Fitting an antibody to a charged and hydrophobic helical surface

The helical site on this DUF2795 domain-containing protein from Methanosarcina posed a mixed chemical problem. Arginines and acidic residues lay among leucine, isoleucine and methionine, so a binder had to cover nonpolar surface without stranding charges away from water.

Target sequence: METESKSRFIRELPVEIQKILNNIAYPVNRNDIIGQARKSGAIPDILRGLGMLSDRQYNSAEDVAEELHIIYMGVPA

Starting antibody Fv: VH: QVQLQQWGAGLLKPSETLSLTCAVYGGSLSNVFSSWIRQPPGKGLEWIGEILGEDTIYYNPSLKSRVTMSVDTSKNQFSLKVSSVTAADTAVYFCARDPDSRDDTDVWGKGTTVTVSS VL: QSVLTQPPSASGTPGQRVSISCSGSSSNIESGLVWWYQQLPGTAPKLLIFVNNNRPSGVPDRFSGSKSGTSASLAISGLRSEDEADYYCAAPDRSGSETVFGTGTKVTVL

Here is the predicted structure of the unmutated complex.
């Protein structure tokens, strides 16, 4: 199952981000992700973090999560 | 490449309303935060507020009752108003725009010196 | 109102390493993303480090950031005379949905 074998990065993100990413109809670009987060009432820190995503097409929640993981999990460690 | 120009009246009397405008050239306001920051003479930086798009606005809680920020997307400008000014509002006021990606940098206006007279 | 505490000054000779601390809390530094700004005399600040340890284009790799728990740190290795400036940390603070700046550190090159 793709979800069971590939969901490692998204589970490590804040729950609010997980909910945002899982409610998106892919494919999307960075601006679409930011727009969905704004509609969901995301706090500024989350919106600012999403602004650091590369401006490209994202095909799944895990695709986004791989890039966000560096922002949220990789930098301090 | 992205540049900010800011303007507004720099000399005010107590109780007046400060009004500043910042224009963005070579970039968009739509999906990055734009901010106002002030610096009293010889002091540190104080965040006033930030805005994303036209309707996602956050204010410094200690200033919130007196501060209004807005965006004019047709002119690619964002603005600050501070009502009921006092001498404590004397500062250099900067507008700033966040980086557009991890490989970019922020951009700041040159600052507007605001003096509230007695 | 929340504030991030920095030492008021730091100094070194050319070539030395200078570190600047930024002390906060669980509502800001620990839970959020830390930014650092350089302000040269008479100029607007500019971004030096964002998202804890990312450098914007044009910032030398001798500038680095880190954080642990409720504190963050900026390190300047190979100190140069042009590094003489004021340095500010910044972080979101969840208690007020705000951004807070540090108190600022003046770096002097001796």
């Amino acid at each position: 199952m793709e979800t069971e074998s590939k969901s490692r990065f998204i589970r490590e993100l804040p729950v609010e981000i997980q909910k945002i990413l899982n409610n998106i109809a892919y494919p999307v670009n960075r601006n679409d992700i930011i727009g969905q987060a704004r509609k969901s009432g995301a706090i500024p820190d989350i919106l600012r973090g999403l602004g650091m995503l590369s401006d490209r097409q994202y095909n799944s929640a895990e695709d986004v999560a791989e890039e966000l993981h560096i922002i949220y999990m990789g930098v301090p460690a | 490449q992205v540049q900010l120009q800011q303007w507004g009246a720099g000399l005010l009397k107590p109780s007046e309303t400060l009004s500043l405008t910042c224009a963005v050239y070579g970039g968009s306001l739509s999906n990055v935060f734009s901010s106002w920051i002030r610096q009293p003479p010889g002091k540190g930086l104080e965040w006033i507020g930030e805005i994303l798009g036209e309707d996602t606005i956050y204010y410094n809680p200690s200033l919130k009752s007196r501060v209004t920020m807005s965006v004019d997307t047709s002119k690619n400008q964002f603005s600050l108003k501070v009502s009921s000014v006092t001498a404590a509002d004397t500062a250099v006021y900067f507008c700033a725009r966040d980086p557009d990606s991890r490989d970019d940098t922020d951009v700041w206006g040159k600052g507007t010196t605001v003096t509230v007279s007695s | 109102q929340s504030v991030l505490t920095q030492p008021p000054s730091a100094s070194g000779t050319p070539g030395q390493r200078v570190s600047i601390s930024c002390s906060g809390s669980s509502s800001n530094i620990e839970s959020g993303l830390v930014w650092w700004y350089q302000q040269l005399p008479g100029t607007a600040p500019k971004l030096l480090i964002f998202v804890n340890n990312n450098r914007p284009s044009g910032v030398p790799d001798r500038f680095s950031g880190s954080k642990s728990g409720t504190s963050a740190s900026l390190a300047i290795s190979g100190l140069r005379s042009e590094d003489e400036a004021d340095y500010y940390c910044a972080a979101p603070d969840r208690s007020g949905s705000e951004t807070v700046f540090g108190t600022g550190t003046k770096v002097t090159v001796l």

All structures and binding effects were evaluated by computer, and none was measured. Numbering runs sequentially along each chain, not by an antibody scheme. Binder residues carry VH or VL, and all others belong to the target. Each step altered the template, meaning the best design so far.

Step 1 combined VH L52Y and VL L33K. The VH leucine had rested against R38 and L47, and the VL leucine against D45. In the prediction, the pair appeared to compromise binding and was dropped. No reliable pose emerged, so crowding by the tyrosine was only a possibility.

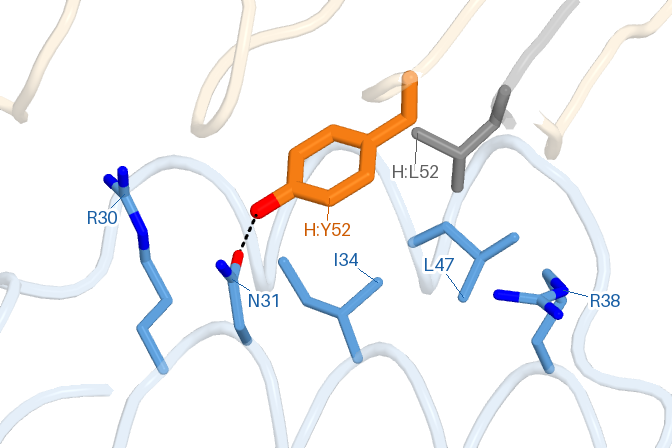
VH L52Y near R30, N31, I34, R38 and L47, with the old side chain gray, the new one orange and target residues blue. Here and below, any dashes link polar atoms that lie close in one sampled model; a bond that most other predictions lack is treated as absent in the text.

Step 2 made VH S30T, where serine had no steady contact, and VH T56I, where threonine hydrogen-bonded to R38. Predicted binding was likely equal to that of the template, which stayed. VH T30 grazed R38 and VH I56 lay against it, suggesting that nonpolar contact could substitute for the hydrogen bond.

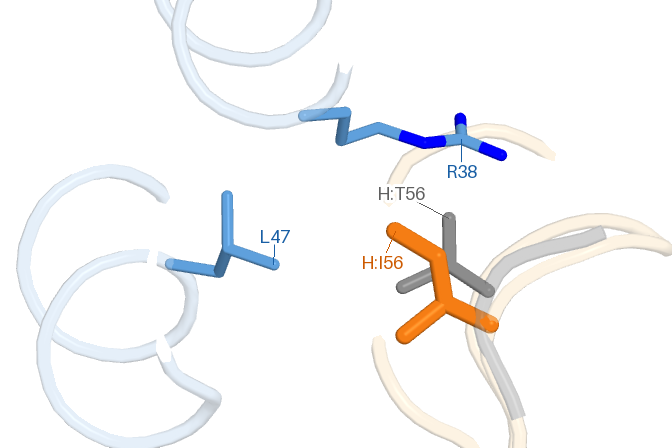
VH T56I with target R38 and L47.

Step 3 paired VH N31K with VH F33D. The asparagine had hydrogen-bonded to target N31, and the phenylalanine had covered P44, L47 and R48. Relative to the template, the modelled variant probably bound worse and was set aside. Its pose was uncertain, but aspartate would be a poor substitute for a ring over proline and leucine.

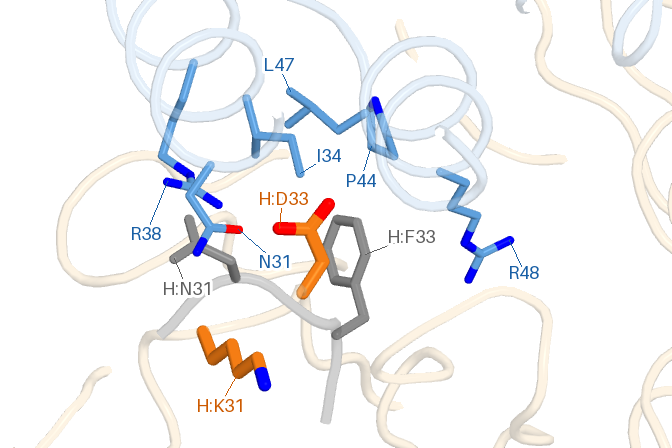
VH F33D and VH N31K with target N31, I34, R38, P44, L47 and R48.

Step 4 enlarged that same ring through VH F33W and added VH R102T, where arginine had formed a salt bridge with E67. The replacements appeared to weaken computed binding and were not kept. Without a trustworthy pose, the effects of added bulk and lost charge could not be separated.

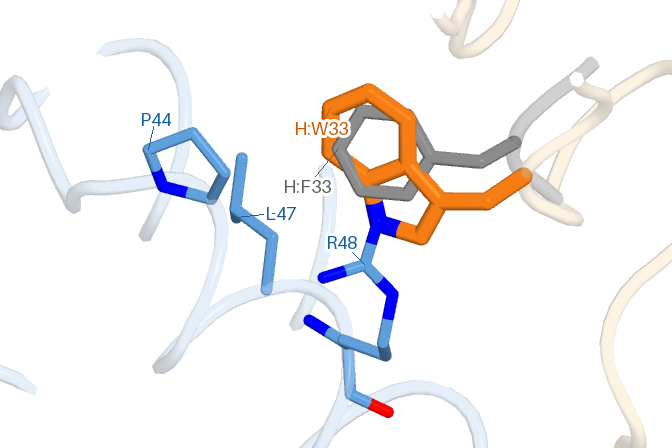
VH F33W with target P44, L47 and R48.

Step 5 tried VH L52F, at the leucine touching R38 and L47, and VH P99D, at a proline that brushed M52. Predicted binding was likely worse, and the template stood. The pose was unresolved. The ring may have been too large, or the loop may have needed proline's rigidity.

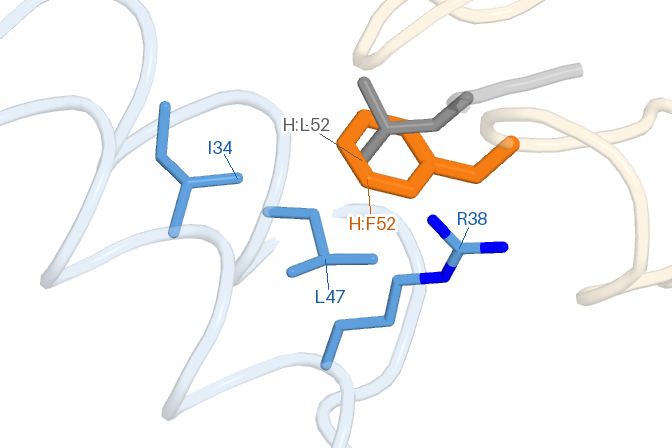
VH L52F with target I34, R38 and L47.

Step 6 joined VH F33W, over P44, L47 and R48, to VL G32N, where glycine had just reached D45. The variant was predicted probably to bind worse and was discarded. It gave no dependable pose, but two setbacks sharing tryptophan suggested that its double ring fitted poorly.

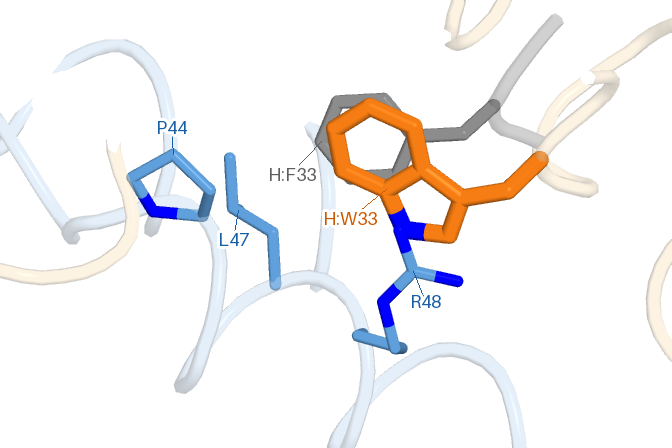
VH F33W beside target P44, L47 and R48.

Step 7 combined VH S30T, at the serine lacking steady contact, with VH L52K, at the leucine against R38 and L47. The pair appeared to compromise modelled binding severely and was rejected. No pose was convincing. Since VH S30T had been tolerated earlier, the likelier cause was lysine's positive charge beside R38.

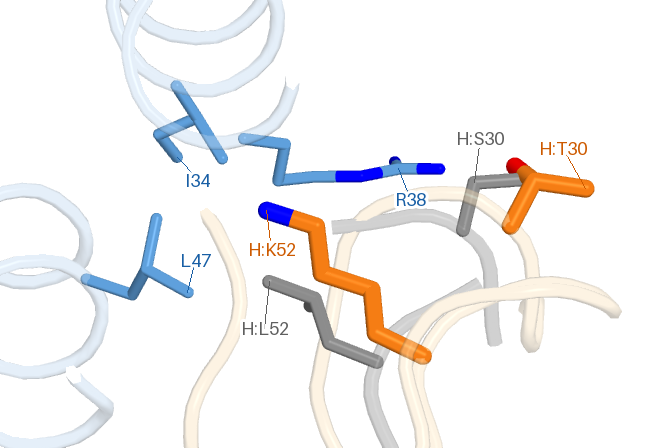
VH L52K and VH S30T, laid onto the earlier design's pose, with target I34, R38 and L47.

Step 8 made VH N31T and VH T56E, replacing the hydrogen-bond partners of target N31 and R38, respectively. Computed binding was likely unchanged, so the template remained. VH T31 skimmed target N31 and I34, while VH E56 formed a salt bridge with R38. That arginine lost its contacts with VH L52 and VH D55, so it may simply have traded partners.

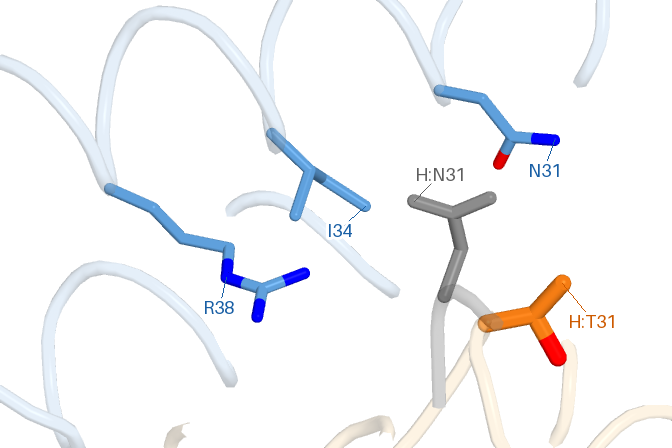
VH N31T with target N31, I34 and R38.

Step 9 introduced VH D55W and VH R102V, where the old residues had formed salt bridges with R38 and E67, respectively. The modelled variant probably bound as well as the template and was not adopted. Tryptophan leaned on R38 and valine on I71, while VH L52 and VH T56 lost contacts with R38. Exposed salt bridges often contribute little because water competes for the charges, so the new packing may have been enough to compensate.

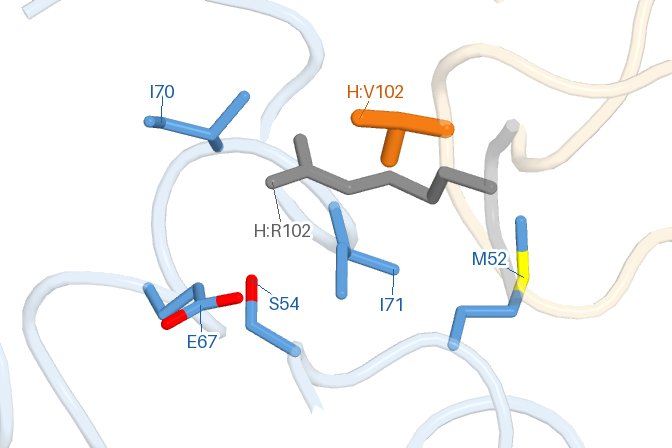
VH R102V with target M52, S54, E67, I70 and I71.

Step 10 paired VH L52V, at the contact with R38 and L47, with VL V51F, where valine had touched M52 and I71. The pair appeared neutral in the prediction and was not retained. VH V52 scarcely reached its neighbours, whereas VL F51 spread over R48, G49, M52 and I71. A loss on one chain may have cancelled a gain on the other.

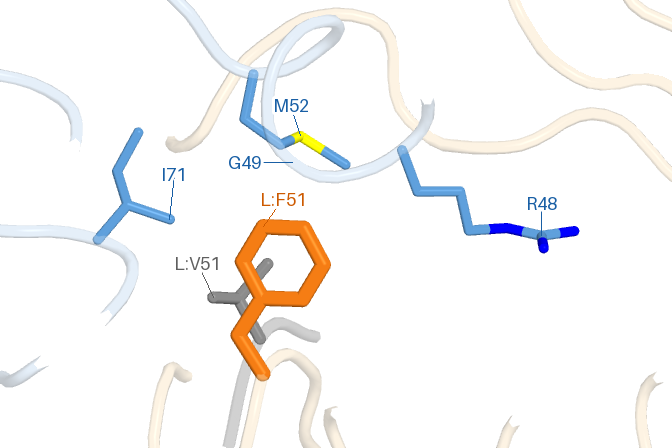
VL V51F with target R48, G49, M52 and I71.

Step 11 made VH T56D and VH Y58L. The threonine had hydrogen-bonded to R38, while the tyrosine had lain on P44 and hydrogen-bonded to the A42 backbone. Predicted binding was likely worse, leaving the template in place. No clear pose resulted, but VH position 56 had already accepted an acid, which cast suspicion on losing the ring.

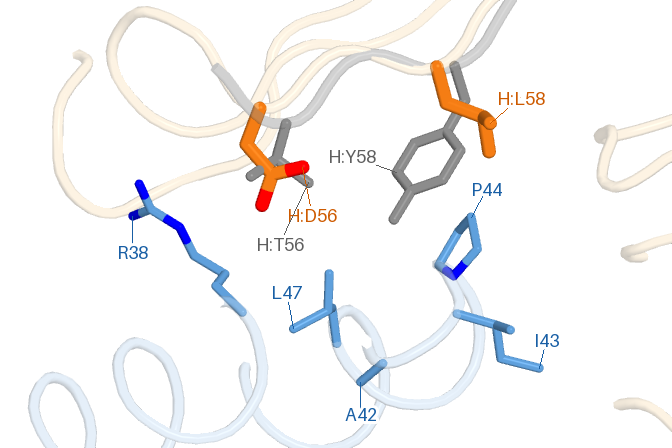
VH Y58L and VH T56D, laid onto the earlier design's pose, with target R38, A42, I43, P44 and L47.

Step 12 combined VL L33Y, at the leucine against D45, with VL V51F, at the valine against M52 and I71. The modelled variant probably bound far better and became the template. VL Y33 met Y72, and VL F51 covered R48, G49, M52, I71 and Y72. Elsewhere, VH R102 gained contact with I70, and VH N31 lost its packing against target N31. The two rings may have clustered favorably with Y72, although neither was tested alone.

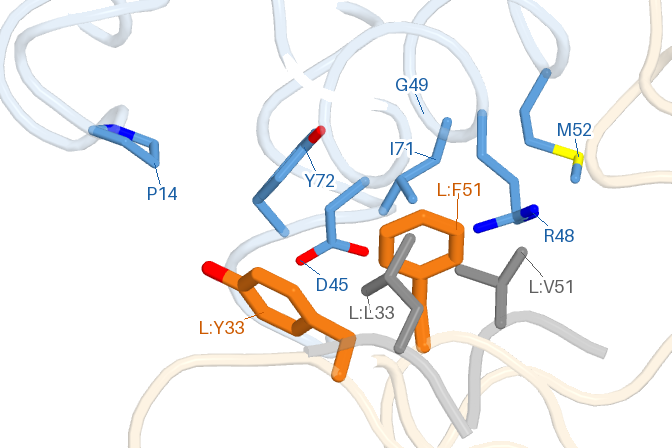
VL V51F and VL L33Y with target P14, D45, R48, G49, M52, I71 and Y72.

Step 13 tried VH T56I and VL N53H, whose old residues now touched R38 and G74, respectively. The pair appeared neutral for predicted binding and was left out. Isoleucine kept the R38 contact, while histidine touched M73 and G74 and hydrogen-bonded to the G74 backbone. Holding this probably flexible tail may have cost as much as it returned.

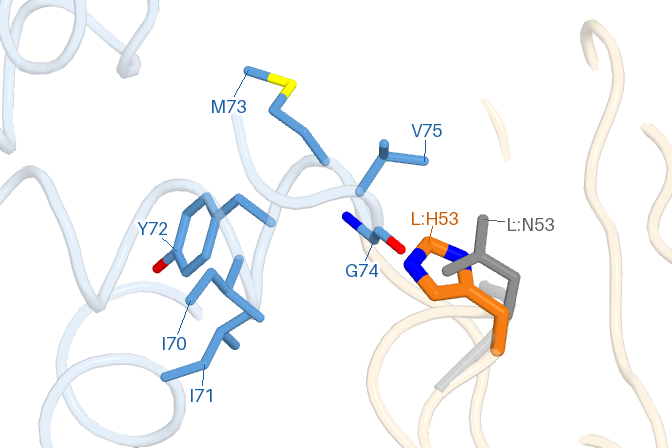
VL N53H with target I70, I71, Y72, M73, G74 and V75.

Step 14 made VL S31Y and VL P92W, where serine had grazed D45 and proline had rested against it. Computed binding was likely better than the template's, and both replacements were carried forward. VL W92 settled on P44, while VL Y31 had no steady contact. VH D100 regained a salt bridge with R30, and VL R94 regained contact with I43. Aromatic rings stack well on proline, a plausible explanation, though the gain belonged to the pair.

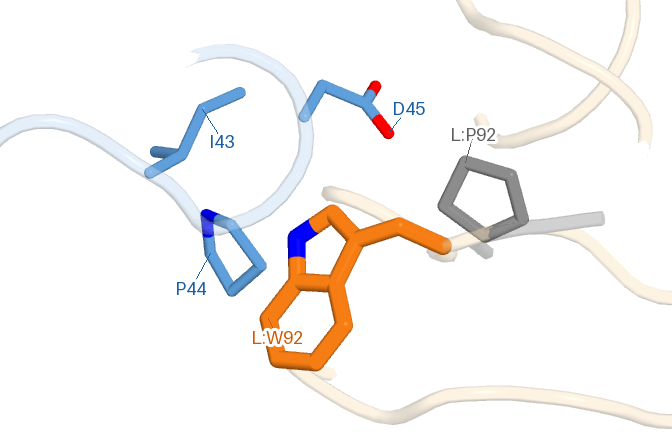
VL P92W with target I43, P44 and D45.

Step 15 paired VH N31S with VH F33Y. The asparagine had hydrogen-bonded to target N31 and touched I34, and the ring had covered P44, L47 and R48. The modelled variant probably bound about the same, so the template stayed. Serine lightly touched R30, N31, I34 and G51, and tyrosine preserved the ring's contacts, presumably because it has nearly the same shape.

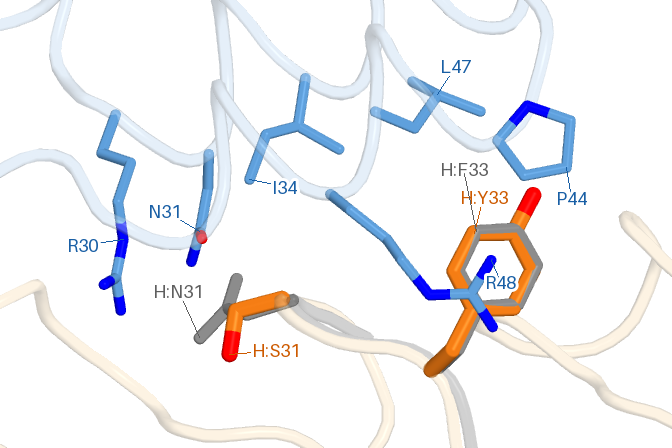
VH F33Y and VH N31S with target R30, N31, I34, P44, L47 and R48.

Step 16 combined VH Y58L, at the ring on P44, with VL F51R, at the ring on R48, G49, I71 and Y72. The pair appeared to weaken predicted binding greatly and was dropped. The antibody took a different pose, with VH L58 against target N31 and I34, and VL R51 against S40. Losing both rings and bringing a positive charge near R48 may have disfavored the original arrangement.

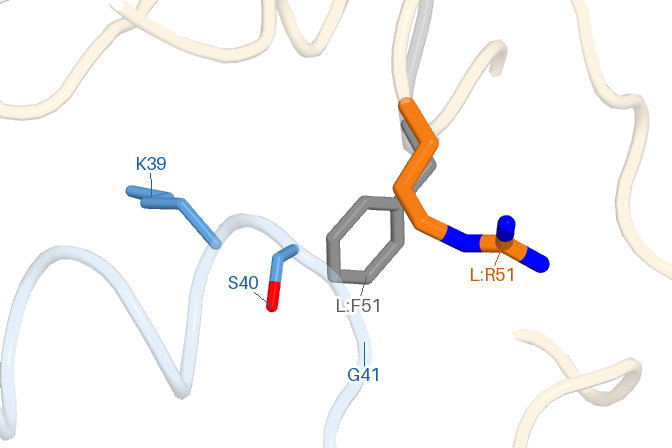
VL F51R, with the old binder laid onto the new pose, near target K39, S40 and G41.

Step 17 made VH Y58D, again at the ring on P44, and VL N54Q, where asparagine had hydrogen-bonded to the I71 backbone. Predicted binding was likely far worse, and the template was kept. Aspartate hardly reached P44, and glutamine only skimmed I70 through G74. VH D100 lost its bonds to R30, and VH R102 its backbone hydrogen bond with M52. These losses apparently outweighed new contacts of VH S101 with M52 and VL Y31 with I43.

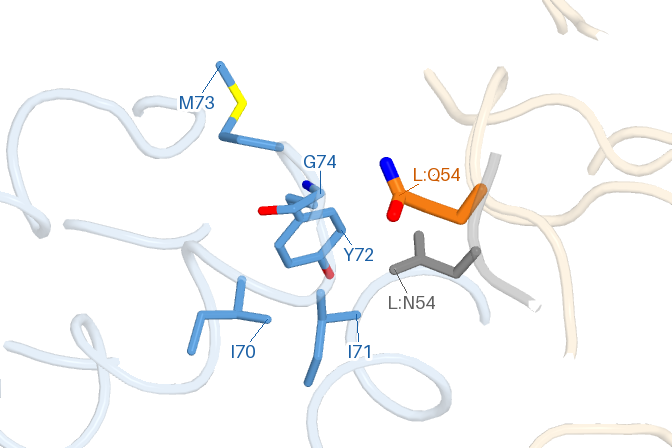
VL N54Q with target I70, I71, Y72, M73 and G74.

Step 18 tried VH D100S and VL S97D. The aspartate had held R30 through a salt bridge and a backbone hydrogen bond, while the serine had no steady contact. The modelled variant probably bound about the same and was not taken up. VH S100 brushed R30, G51 and M52, and VL D97 found no steady partner. VH N31 exchanged its hydrogen bond to target N31 for one to the G51 backbone and touched R30, while VH T56 lay against R38. This rearrangement may have offset the losses, which included hydrogen bonds from VH R102 to M52 and VL N54 to I71.

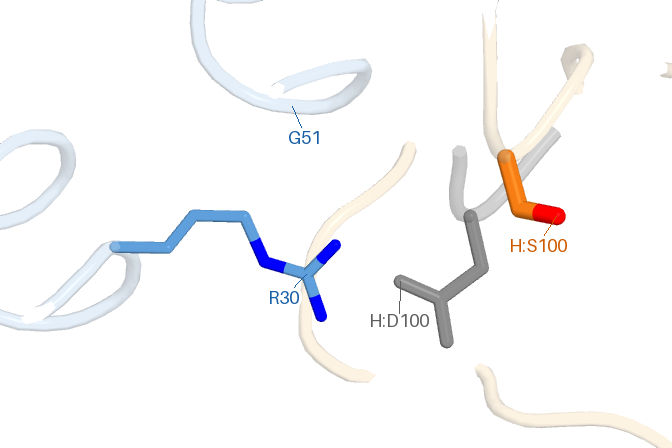
VH D100S with target R30 and G51.

The best design overall came from step 14. It carried VL S31Y, VL L33Y, VL V51F and VL P92W, and was predicted to bind far better than the start, with a confidently modelled interface.

Final sequence: VH: QVQLQQWGAGLLKPSETLSLTCAVYGGSLSNVFSSWIRQPPGKGLEWIGEILGEDTIYYNPSLKSRVTMSVDTSKNQFSLKVSSVTAADTAVYFCARDPDSRDDTDVWGKGTTVTVSS VL: QSVLTQPPSASGTPGQRVSISCSGSSSNIEYGYVWWYQQLPGTAPKLLIFFNNNRPSGVPDRFSGSKSGTSASLAISGLRSEDEADYYCAAWDRSGSETVFGTGTKVTVL

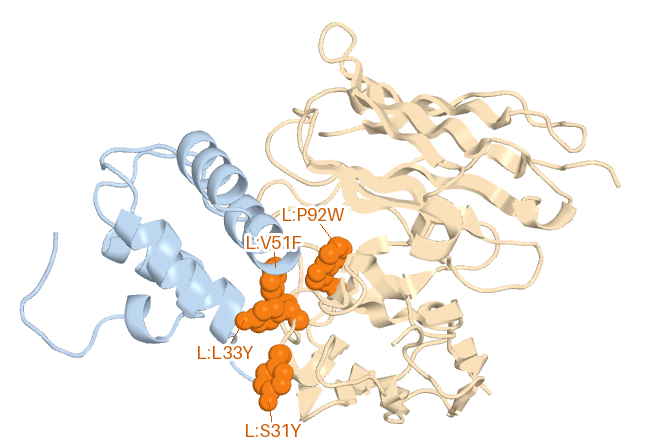
The whole final complex, with the target pale blue, the binder pale orange and side chains that differ from the start as orange spheres.

The predictions favored aromatic side chains across the site: VL Y33 and VL F51 around Y72, VL W92 and VH Y58 on P44, and phenylalanine or tyrosine at VH position 33 over P44, L47 and R48. A modest aliphatic residue suited VH position 52. VH E50 and VH D98 paired with R48 but were never varied, whereas the charges at VH positions 55, 100 and 102 could be exchanged for other contacts, and VH positions 31 and 56 tolerated some variety.

Because replacements came in pairs, the lessons for single positions remained inferences. Within that limit, the predictions favored avoiding rings or lysine at VH position 52, tryptophan or aspartate at VH position 33, arginine at VL position 51, and loss of the ring at VH position 58.